The target is a Wadjet protein JetD C-terminal domain-containing protein from Corynebacterium.

Target sequence: MSCTPTERHITYWGDLDAAGFAILNAVRAHFPHTTSLLMDTATVTEFQHLAVPDPGDGSAALTHLSTEEQRAYRLLFTACRLRIEQERIPFAHVNAVIHATLAAA

Starting binder: EVTVEEVIKVLKKAAKKKAKVYLLLSPKNIIVIVATSSDMAGLLEKLLDEDDDDIEYVEVDADELQ

A model of the two together, with the target as the first chain:
């Protein structure tokens, strides 16, 4: 008797920059139910003071981002050409979010 | 079904430059972390240093696959 397993959920976390959002866009285009981690407006707003210039090219349309992800991308790259590196986000914050994500089955 | 191999294939097509891919695997989740900084591995090892035995960690170097 075979079980019908639930499809494994994909959560993506990249740098908050043109390249990172482009990769998220591509992952979600292929896996439509992908969610993102720490790539939303709340994260940008809280850690904006850590932002540095983003030399990336943001000319491509990112049509597979959520509303919150598009807002985050606009706040950083479109408005200011800035990026936030993953490693600059405080460890305690990252640790809490990742463990919460893994616990939510 | 979503497999690690399919995820890596998509990332290679999307990431056009050197990047490291870290996969945190649990029964219901794949957390895909794509980083261009070498400091990310140390942070992730510290994050998973606890007795978190039910989470599998895999590092893949995306530039090896050209």
């Amino acid at each position: 008797m075979s079980c019908t397993p639930t499809e494994r959920h994909i959560t993506y976390w990249g740098d908050l920059d043109a390249a990172g959002f482009a990769i998220l866009n591509a992952v979600r285009a292929h896996f439509p139910h992908t969610t993102s981690l720490l790539m939303d407006t709340a994260t940008v707003t809280e850690f904006q003071h850590l932002a540095v210039p983003d030399p990336g090219d943001g000319s491509a349309a990112l049509t597979h981002l959520s509303t919150e992800e598009q807002r985050a991308y606009r706040l950083l790259f479109t408005a200011c050409r800035l990026r936030i590196e993953q490693e600059r986000i405080p460890f305690a914050h990252v640790n809490a979010v990742i463990h919460a994500t893994l616990a939510a089955a | 079904e979503v497999t690690v191999e399919e995820v890596i294939k998509v990332l290679k097509k999307a990431a056009k430059k050197k990047a490291k891919v870290y996969l945190l695997l649990s029964p219901k989740n794949i957390i895909v972390i794509v980083a261009t900084s070498s400091d990310m591995a140390g942070l992730l090892e510290k994050l998973l240093d606890e007795d978190d035995d039910d989470i599998e960690y895999v590092e893949v170097d995306a530039d090896e696959l050209q």

All structures and outcomes here are computed predictions, not laboratory measurements.

## Candidate 1

The binder's swaps are Ala14 to Thr, Lys28 to Asn and Ile31 to Glu. On the target, Ala14 touches Ile23, Lys28 meets His9 and Ala105, and Ile31 rests against Thr101 and Leu102. Is this a better predicted binder than the starting design?

No, it is far poorer, and the start remains the running best. No reliable pose emerges. Burying glutamate's charge against a hydrophobic patch is a plausible cause.

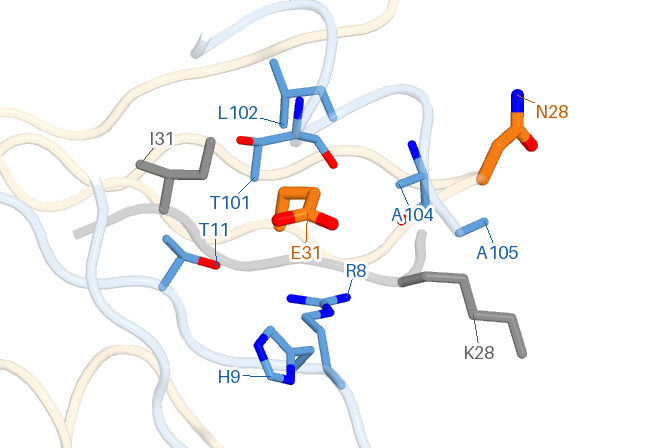
Ile31 to Glu and Lys28 to Asn, overlaid on the earlier pose near His9, Thr101 and Leu102, with old side chains gray, new ones orange and target residues blue. Throughout, dashed lines are the polar contacts of just the one model drawn; the text counts only contacts that most of the models share.

## Candidate 2

Pro27 grazes target Arg8, Ala35 grazes Gln86, and Ile30 lies against Arg8 while pairing its backbone with the target's His9 and Thr11. What is the expected outcome of Pro27 to Arg, Ile30 to Phe and Ala35 to Leu?

Probably much weaker binding. Phe30 adds target Ile10 and Leu35 presses on Gln86, but binder Ile31 loses Thr101 and Met40 loses Gln86. Bulk at both ends of the binder's pairing strand may disturb its fit.

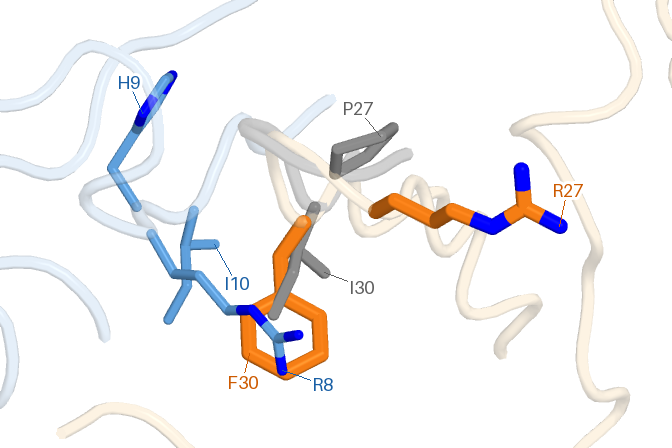
Ile30 to Phe and Pro27 to Arg beside target Arg8, His9 and Ile10.

## Candidate 3

Ile30 sits against target Arg8. In the binder's second helix, Met40 touches target Trp13 and Gln86, while Gly42 has no lasting partner. How would Ile30 to Tyr, Met40 to Lys and Gly42 to Leu fare?

Likely far worse than the running best. Tyr30 hydrogen-bonds to target Arg8, Lys40 forms a salt bridge with Asp15 but leaves Trp13, and Leu42 stays unengaged. A ring at 30 is again suspect, as is the lost hydrophobic packing at 40.

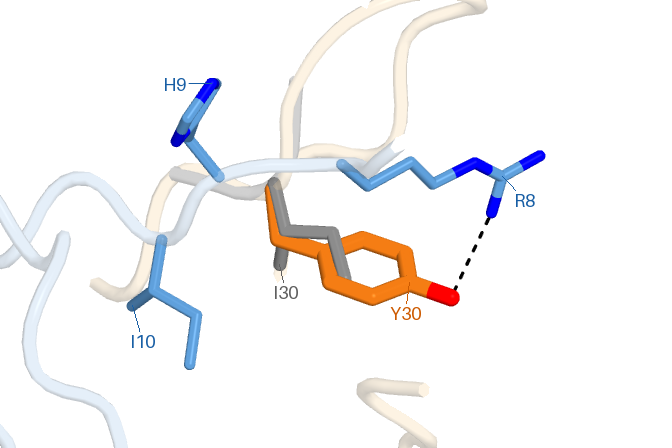
Ile30 to Tyr beside target Arg8, His9 and Ile10.

## Candidate 4

Val2 touches target Glu7, Ile10 and Phe31, Asp39 sits near the like-charged Glu87, and Leu47 covers Phe91, Val94, Asn95 and Ile98. Which is predicted to bind more tightly, the running best or a candidate with Val2 to Ile, Asp39 to Lys and Leu47 to Val?

Neither; they look equivalent. Ile2 keeps the same partners, and Val47 trades target Val94 for His99. Lys39 removes the repulsion without forming a salt bridge, so that charge may matter little.

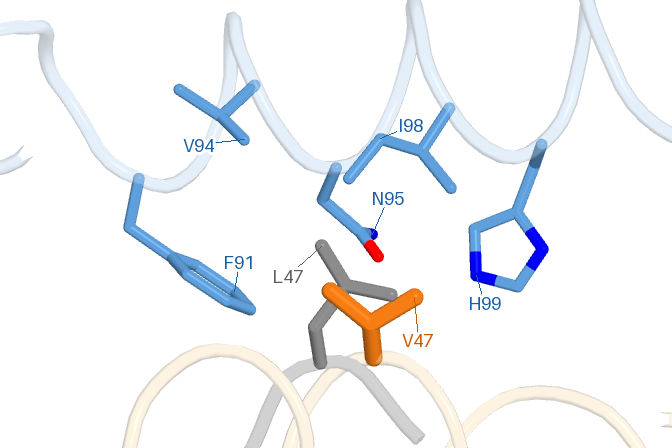
Leu47 to Val among target Phe91, Val94, Ile98 and His99.

## Candidate 5

Leu43 and Leu47 share target Phe91, and Val2 lies by Ile10 and Phe31. Do Val2 to Ile, Leu43 to Phe and Leu47 to Thr make a better predicted binder?

No, the two are on par. Ile2 loses target Glu7. Phe43 gains Val94 while Thr47 gives up Val94 and Ile98, so gains and losses may cancel.

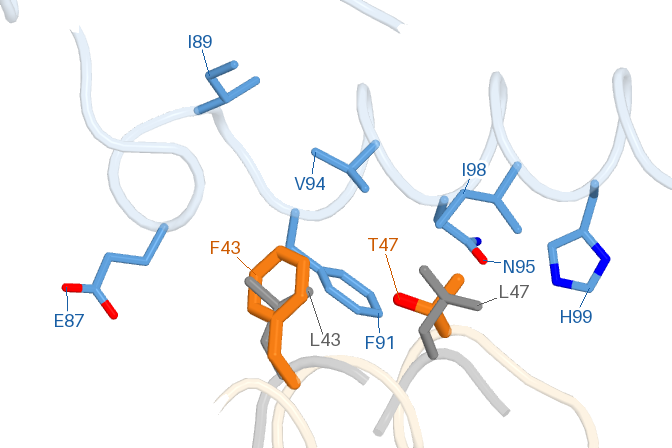
Leu47 to Thr and Leu43 to Phe near target Phe91, Val94 and Ile98.

## Candidate 6

Asn29 hydrogen-bonds to the backbone of target Ala104, Ala35 skims Gln86, and Leu43 touches Phe91. What is expected from Asn29 to Gly, Ala35 to Met and Leu43 to Ile?

Probably diminished binding. Gly29 loses the hydrogen bond and may loosen the strand. Ile43 keeps target Phe91, but binder Leu47 loses it. Met35, like Leu35 earlier, seems to displace Met40 from target Gln86.

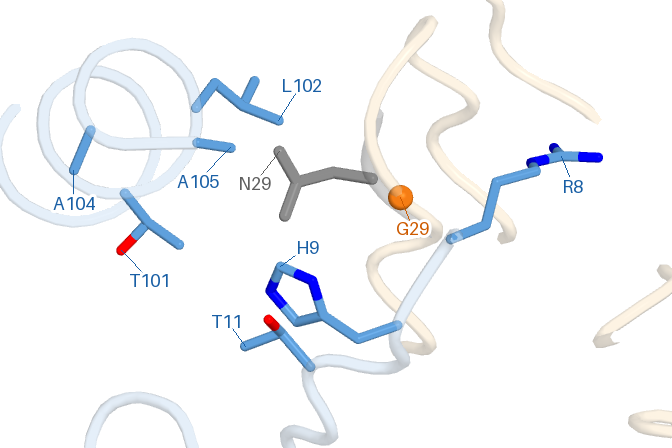
Asn29 to Gly near target Arg8, His9 and Ala104.

## Candidate 7

Asn29 bonds to target Ala104, Leu43 touches Phe91, and Asp51, in a loop, has no regular partner. How would Asn29 to Leu, Leu43 to Phe and Asp51 to Met fare?

Likely better, and all three swaps pass into a new running best. Leu29 nestles among target His9, Thr101, Leu102 and Ala105, Phe43 spans Glu87, Phe91 and Val94, and Met51 reaches Leu102. Wider coverage of the target's hydrophobic helix plausibly helps, though no swap is isolated.

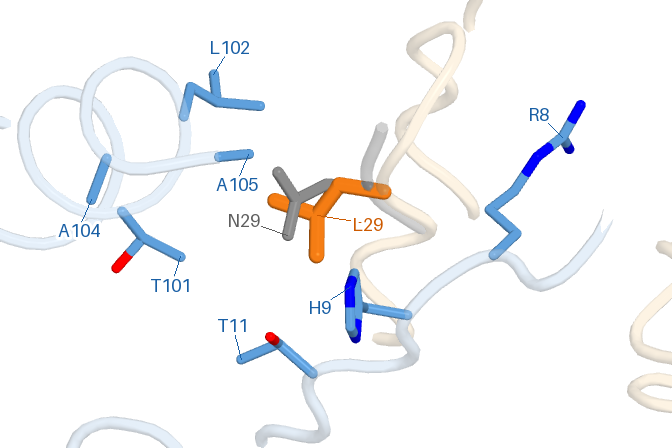
Asn29 to Leu among target His9, Thr101, Leu102 and Ala105.

## Candidate 8

Val4 brushes target Arg8, Leu24 brushes Ile98, and Leu29 sits between His9 and Leu102. Does the prediction favor the running best or Val4 to Ala, Leu24 to Phe and Leu29 to Ser?

Neither, so the running best stays. Ala4 still brushes target Arg8, Phe24 loses touch, and Ser29 keeps only His9. Leu29's packing is apparently dispensable.

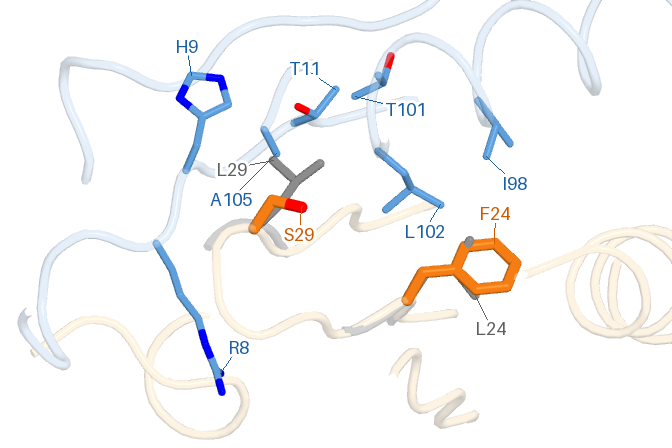
Leu29 to Ser and Leu24 to Phe near target His9, Ile98 and Leu102.

## Candidate 9

Leu29 touches target Leu102, Phe43 covers Phe91, and Glu50 meets Asn95 and His99. Do Leu29 to Asn, Phe43 to Leu and Glu50 to Asp improve predicted binding?

No, it stays level. Asn29 regains target Ala104, Leu43 touches Trp13 and Val94, and Asp50 hydrogen-bonds to Asn95 and His99. With two swaps from candidate 7 undone, the retained Met51 may be important, or the new bonds may compensate.

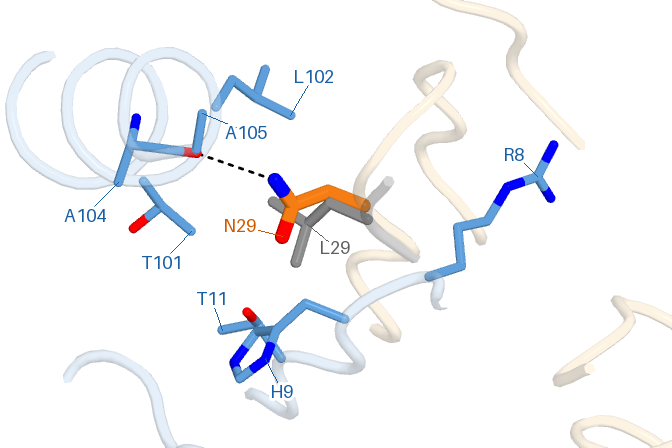
Leu29 to Asn near target His9, Leu102 and Ala104.

## Candidate 10

Ala35 is just within reach of target Gln86, Leu47 spans Phe91 to Ile98, and Glu50 meets Asn95 and His99. What is expected from Ala35 to Glu, Leu47 to Met and Glu50 to Lys?

Probably unchanged binding. Glu35 and Lys50 only skim the target. Met47 keeps all of leucine's partners, suggesting that another hydrophobic side chain serves there.

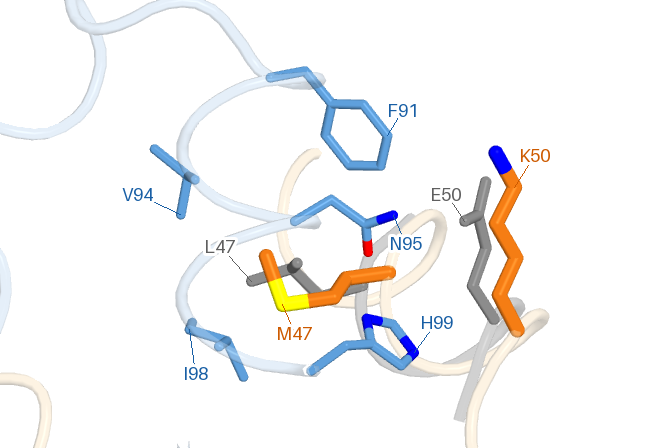
Leu47 to Met and Glu50 to Lys near target Phe91, Asn95 and His99.

## Candidate 11

Ile30 touches target Arg8, Met40 meets Trp13, Gln86 and Glu87, and Lys46 leans on Phe91. How would Ile30 to Ala, Met40 to Tyr and Lys46 to Ile fare?

Likely on par. Ile46 loses contact, but Ala30 preserves the strand pairing, which seems to need no large side chain. Tyr40, unlike lysine, stays on target Trp13, and it bonds to the backbone of Gln86 and Glu87.

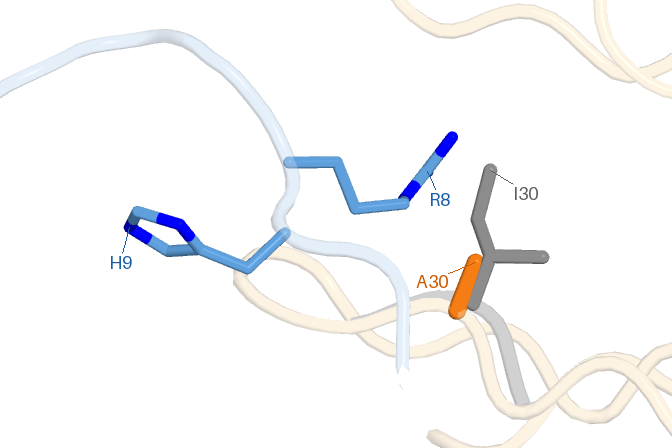
Ile30 to Ala beside target Arg8 and His9.

## Candidate 12

Leu29 touches target Leu102, Leu47 covers Phe91, Val94, Asn95 and Ile98, and Glu50 reaches Asn95 and His99. Which is predicted to bind more tightly, the running best or Leu29 to Asn, Leu47 to Asp and Glu50 to Asp?

The running best. Asn29 makes only glancing contacts, Asp47 keeps just target Phe91, and Asp50 disengages. Candidate 9 tolerated Asn29 and Asp50, so a charge on the hydrophobic patch at 47 is the likeliest cause.

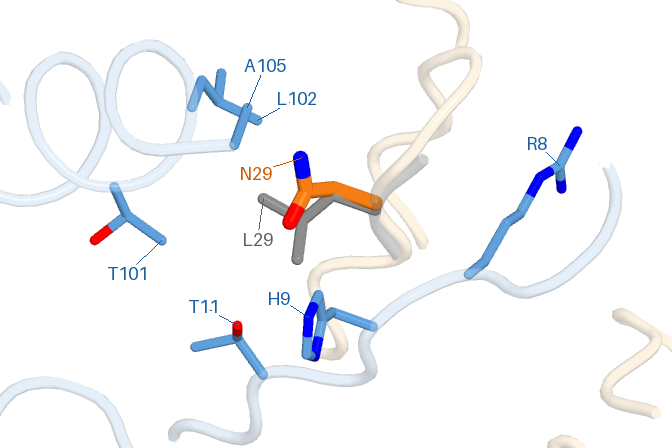
Leu29 to Asn near target Arg8, His9 and Leu102.

## Candidate 13

Leu24 brushes target Ile98, Val32 touches Tyr12 midway along the paired strands, and Glu50 meets Asn95 and His99. Do Leu24 to Phe, Val32 to Trp and Glu50 to Ser give a better predicted binder?

No, a poorer one. Phe24 still brushes target Ile98, Trp32 adds Ile10, and Ser50 bonds to Asn95 and His99. These contacts do not explain the drop. Earlier tolerance at 24 and 50 leaves tryptophan's bulk as the suspect.

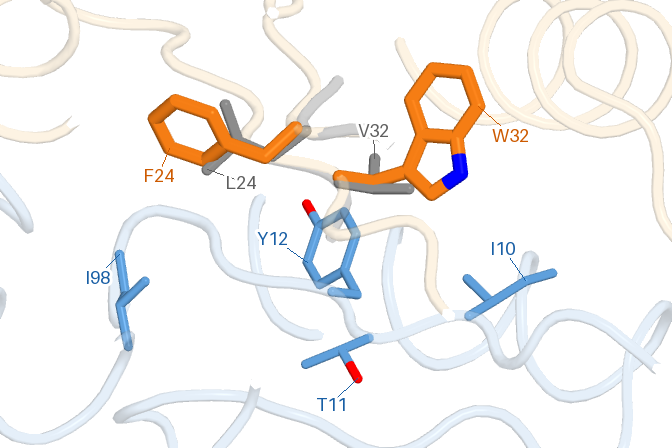
Val32 to Trp and Leu24 to Phe near target Ile10, Tyr12 and Ile98.

## Candidate 14

Val7 rests on target Ile10 and Phe31, Ala35 skims Gln86, and Leu47 spans Phe91 to Ile98. What is expected from Val7 to Ala, Ala35 to Val and Leu47 to Met?

Probably little change. Ala7's contacts thin out and Val35 still only skims. Met47 holds target Phe91 and Ile98, which is apparently enough.

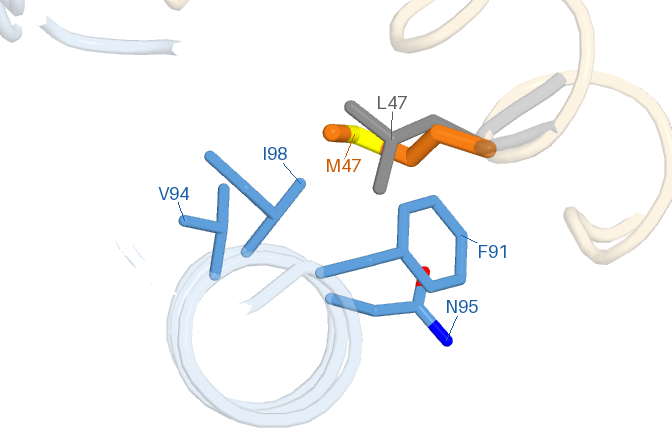
Leu47 to Met near target Phe91, Val94, Asn95 and Ile98.

## Candidate 15

Lys28 pairs its backbone with target His9, Lys46 touches Phe91, and Glu50 meets Asn95 and His99. How would Lys28 to Ser, Lys46 to Leu and Glu50 to Phe fare?

Likely about the same. Ser28 and Leu46 keep those contacts, and Phe50 adds target Phe91. These positions seem to depend little on side-chain identity.

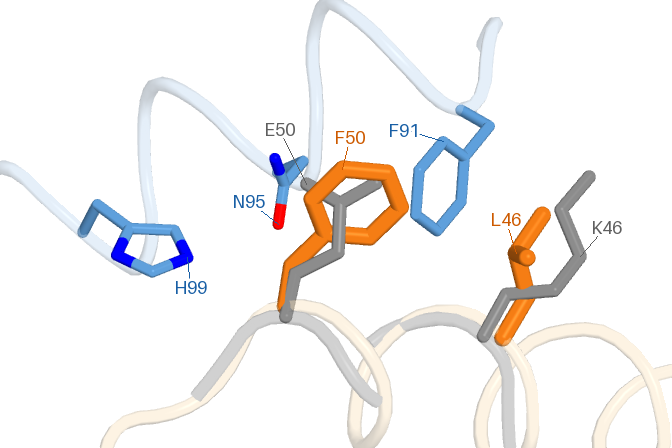
Glu50 to Phe and Lys46 to Leu near target Phe91, Asn95 and His99.

## Candidate 16

Val2 touches target Ile10 and Phe31, while Ala15 and Ala35 graze Ile23 and Gln86 respectively. Which is predicted to bind more tightly, the running best or Val2 to Ile, Ala15 to Ser and Ala35 to Ser?

The candidate, which becomes the running best with all three swaps. Ile2 and Ser15 keep the same partners, and Ser35 also grazes target Glu87. Binder Val32 gains Ile10, and Asp39 moves away from Glu87. The cause is unclear, especially as Ile2 featured in two neutral candidates.

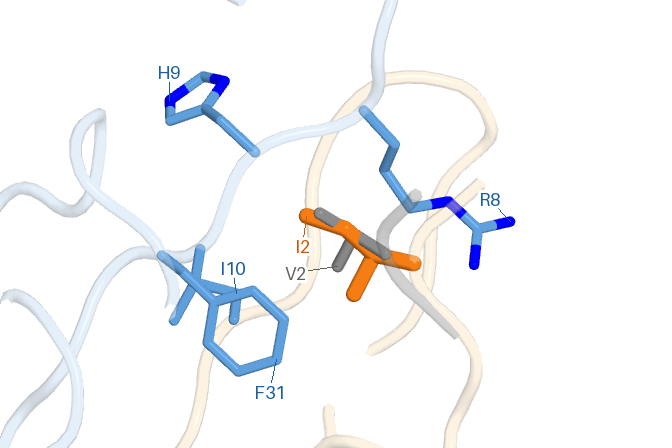
Val2 to Ile beside target Ile10 and Phe31.

## Candidate 17

Lys28 meets target His9 and Ala105, Ile33 rests on Trp13, and Val34 touches Tyr12 and pairs its backbone with Trp13. Do Lys28 to Asn, Ile33 to Thr and Val34 to Phe make a better predicted binder?

No, a poorer one. Asn28 keeps its partners, and Phe34 gains target Ile23 but loses the backbone bond. Thr33 hardly reaches Trp13, and binder Met40 leaves it too. Loosening around that tryptophan probably explains the decline.

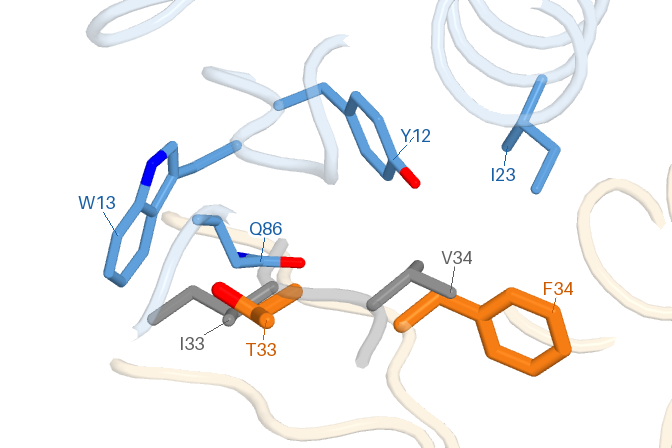
Val34 to Phe and Ile33 to Thr near target Tyr12, Trp13 and Ile23.

## Candidate 18

Lys28 pairs with target His9, Val34 meets Tyr12 and Trp13, and Asp39 now has no regular partner. What is expected from Lys28 to Asn, Val34 to Phe and Asp39 to Lys?

Probably unchanged binding. Asn28 and Phe34 keep their backbone bonds, Phe34 adds target Ile23, and Lys39 stays unengaged. This points to Ile33 to Thr as the liability in candidate 17.

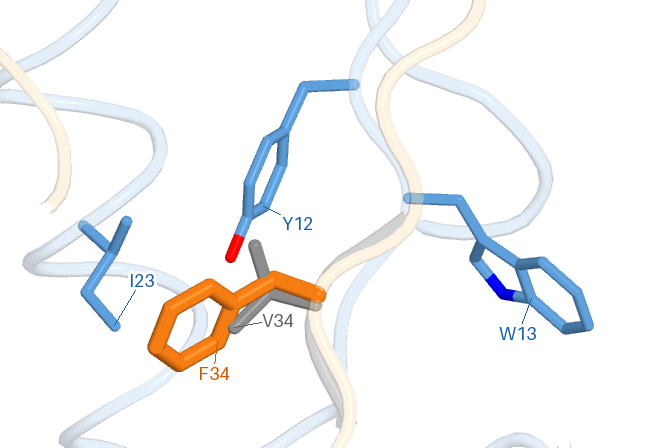
Val34 to Phe beside target Tyr12, Trp13 and Ile23.

## Candidate 19

Glu6 hydrogen-bonds to target His30 and touches Phe31, Leu11 brushes Ile23 and Val27, and Phe43 covers Trp13, Phe91 and Val94. How would Glu6 to Ile, Leu11 to Met and Phe43 to Leu fare?

Likely worse. Ile6 keeps target Phe31 but cannot hydrogen-bond to His30, Met11 loses contact, and Leu43 only grazes Phe91 and Val94. Leu43 was tolerated in candidate 9, so the losses may act together.

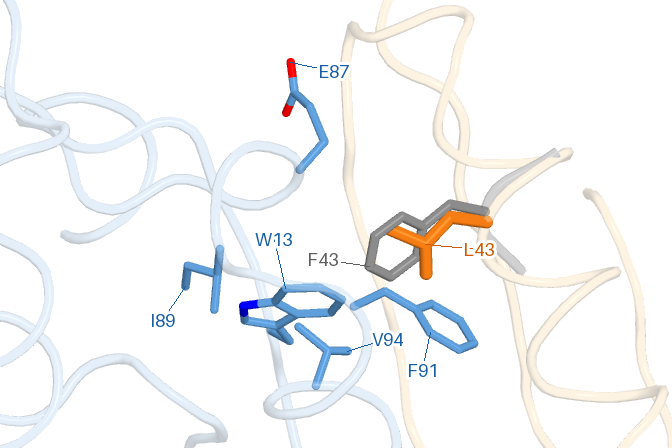
Phe43 to Leu near target Trp13, Phe91 and Val94.

## The design as a whole

Candidate 16 is the overall best, predicted to bind far better than the start, with a confidently modelled interface. It carries Val2 to Ile, Ala15 to Ser, Asn29 to Leu, Ala35 to Ser, Leu43 to Phe and Asp51 to Met.

Final binder: EITVEEVIKVLKKASKKKAKVYLLLSPKLIIVIVSTSSDMAGFLEKLLDEMDDDIEYVEVDADELQ

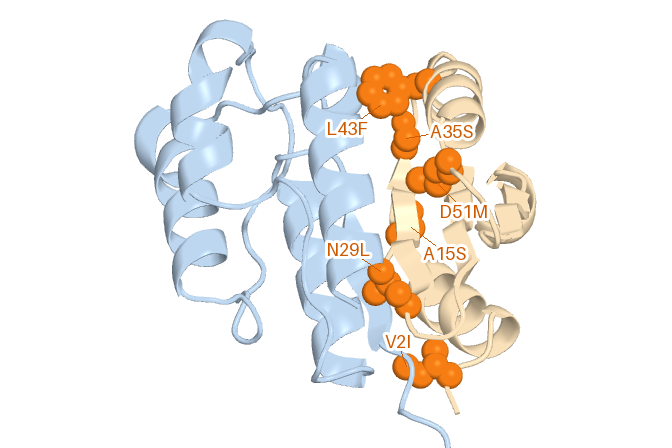
The final complex, with the target pale blue, the binder pale orange and side chains that differ from the start as orange spheres.

## What this target wants

The predictions favor a binder whose residues 28 to 34 pair, backbone to backbone, with target His9, Thr11 and Trp13. Along that strand they favor isoleucine at 31 against target Leu102 and at 33 against Trp13, modest side chains at 30 and 32, and a small one at 35.

Around the strand, they favor hydrophobic coverage: Met or Tyr at 40 on target Trp13, Phe43 and an uncharged residue at 47 on Phe91, and Met51 on Leu102. Leu29 fits but is replaceable. On the other side, binder Ile2, Val7 and Val10 cover target Phe31, while Glu6 bonds to His30. Binder positions 28, 39, 46 and 50 look permissive.

Though inferred from combined swaps, the choices to avoid are acidic residues at 31 or 47, aromatic rings at 30 or 32, threonine at 33, leucine or methionine at 35, and lysine at 40.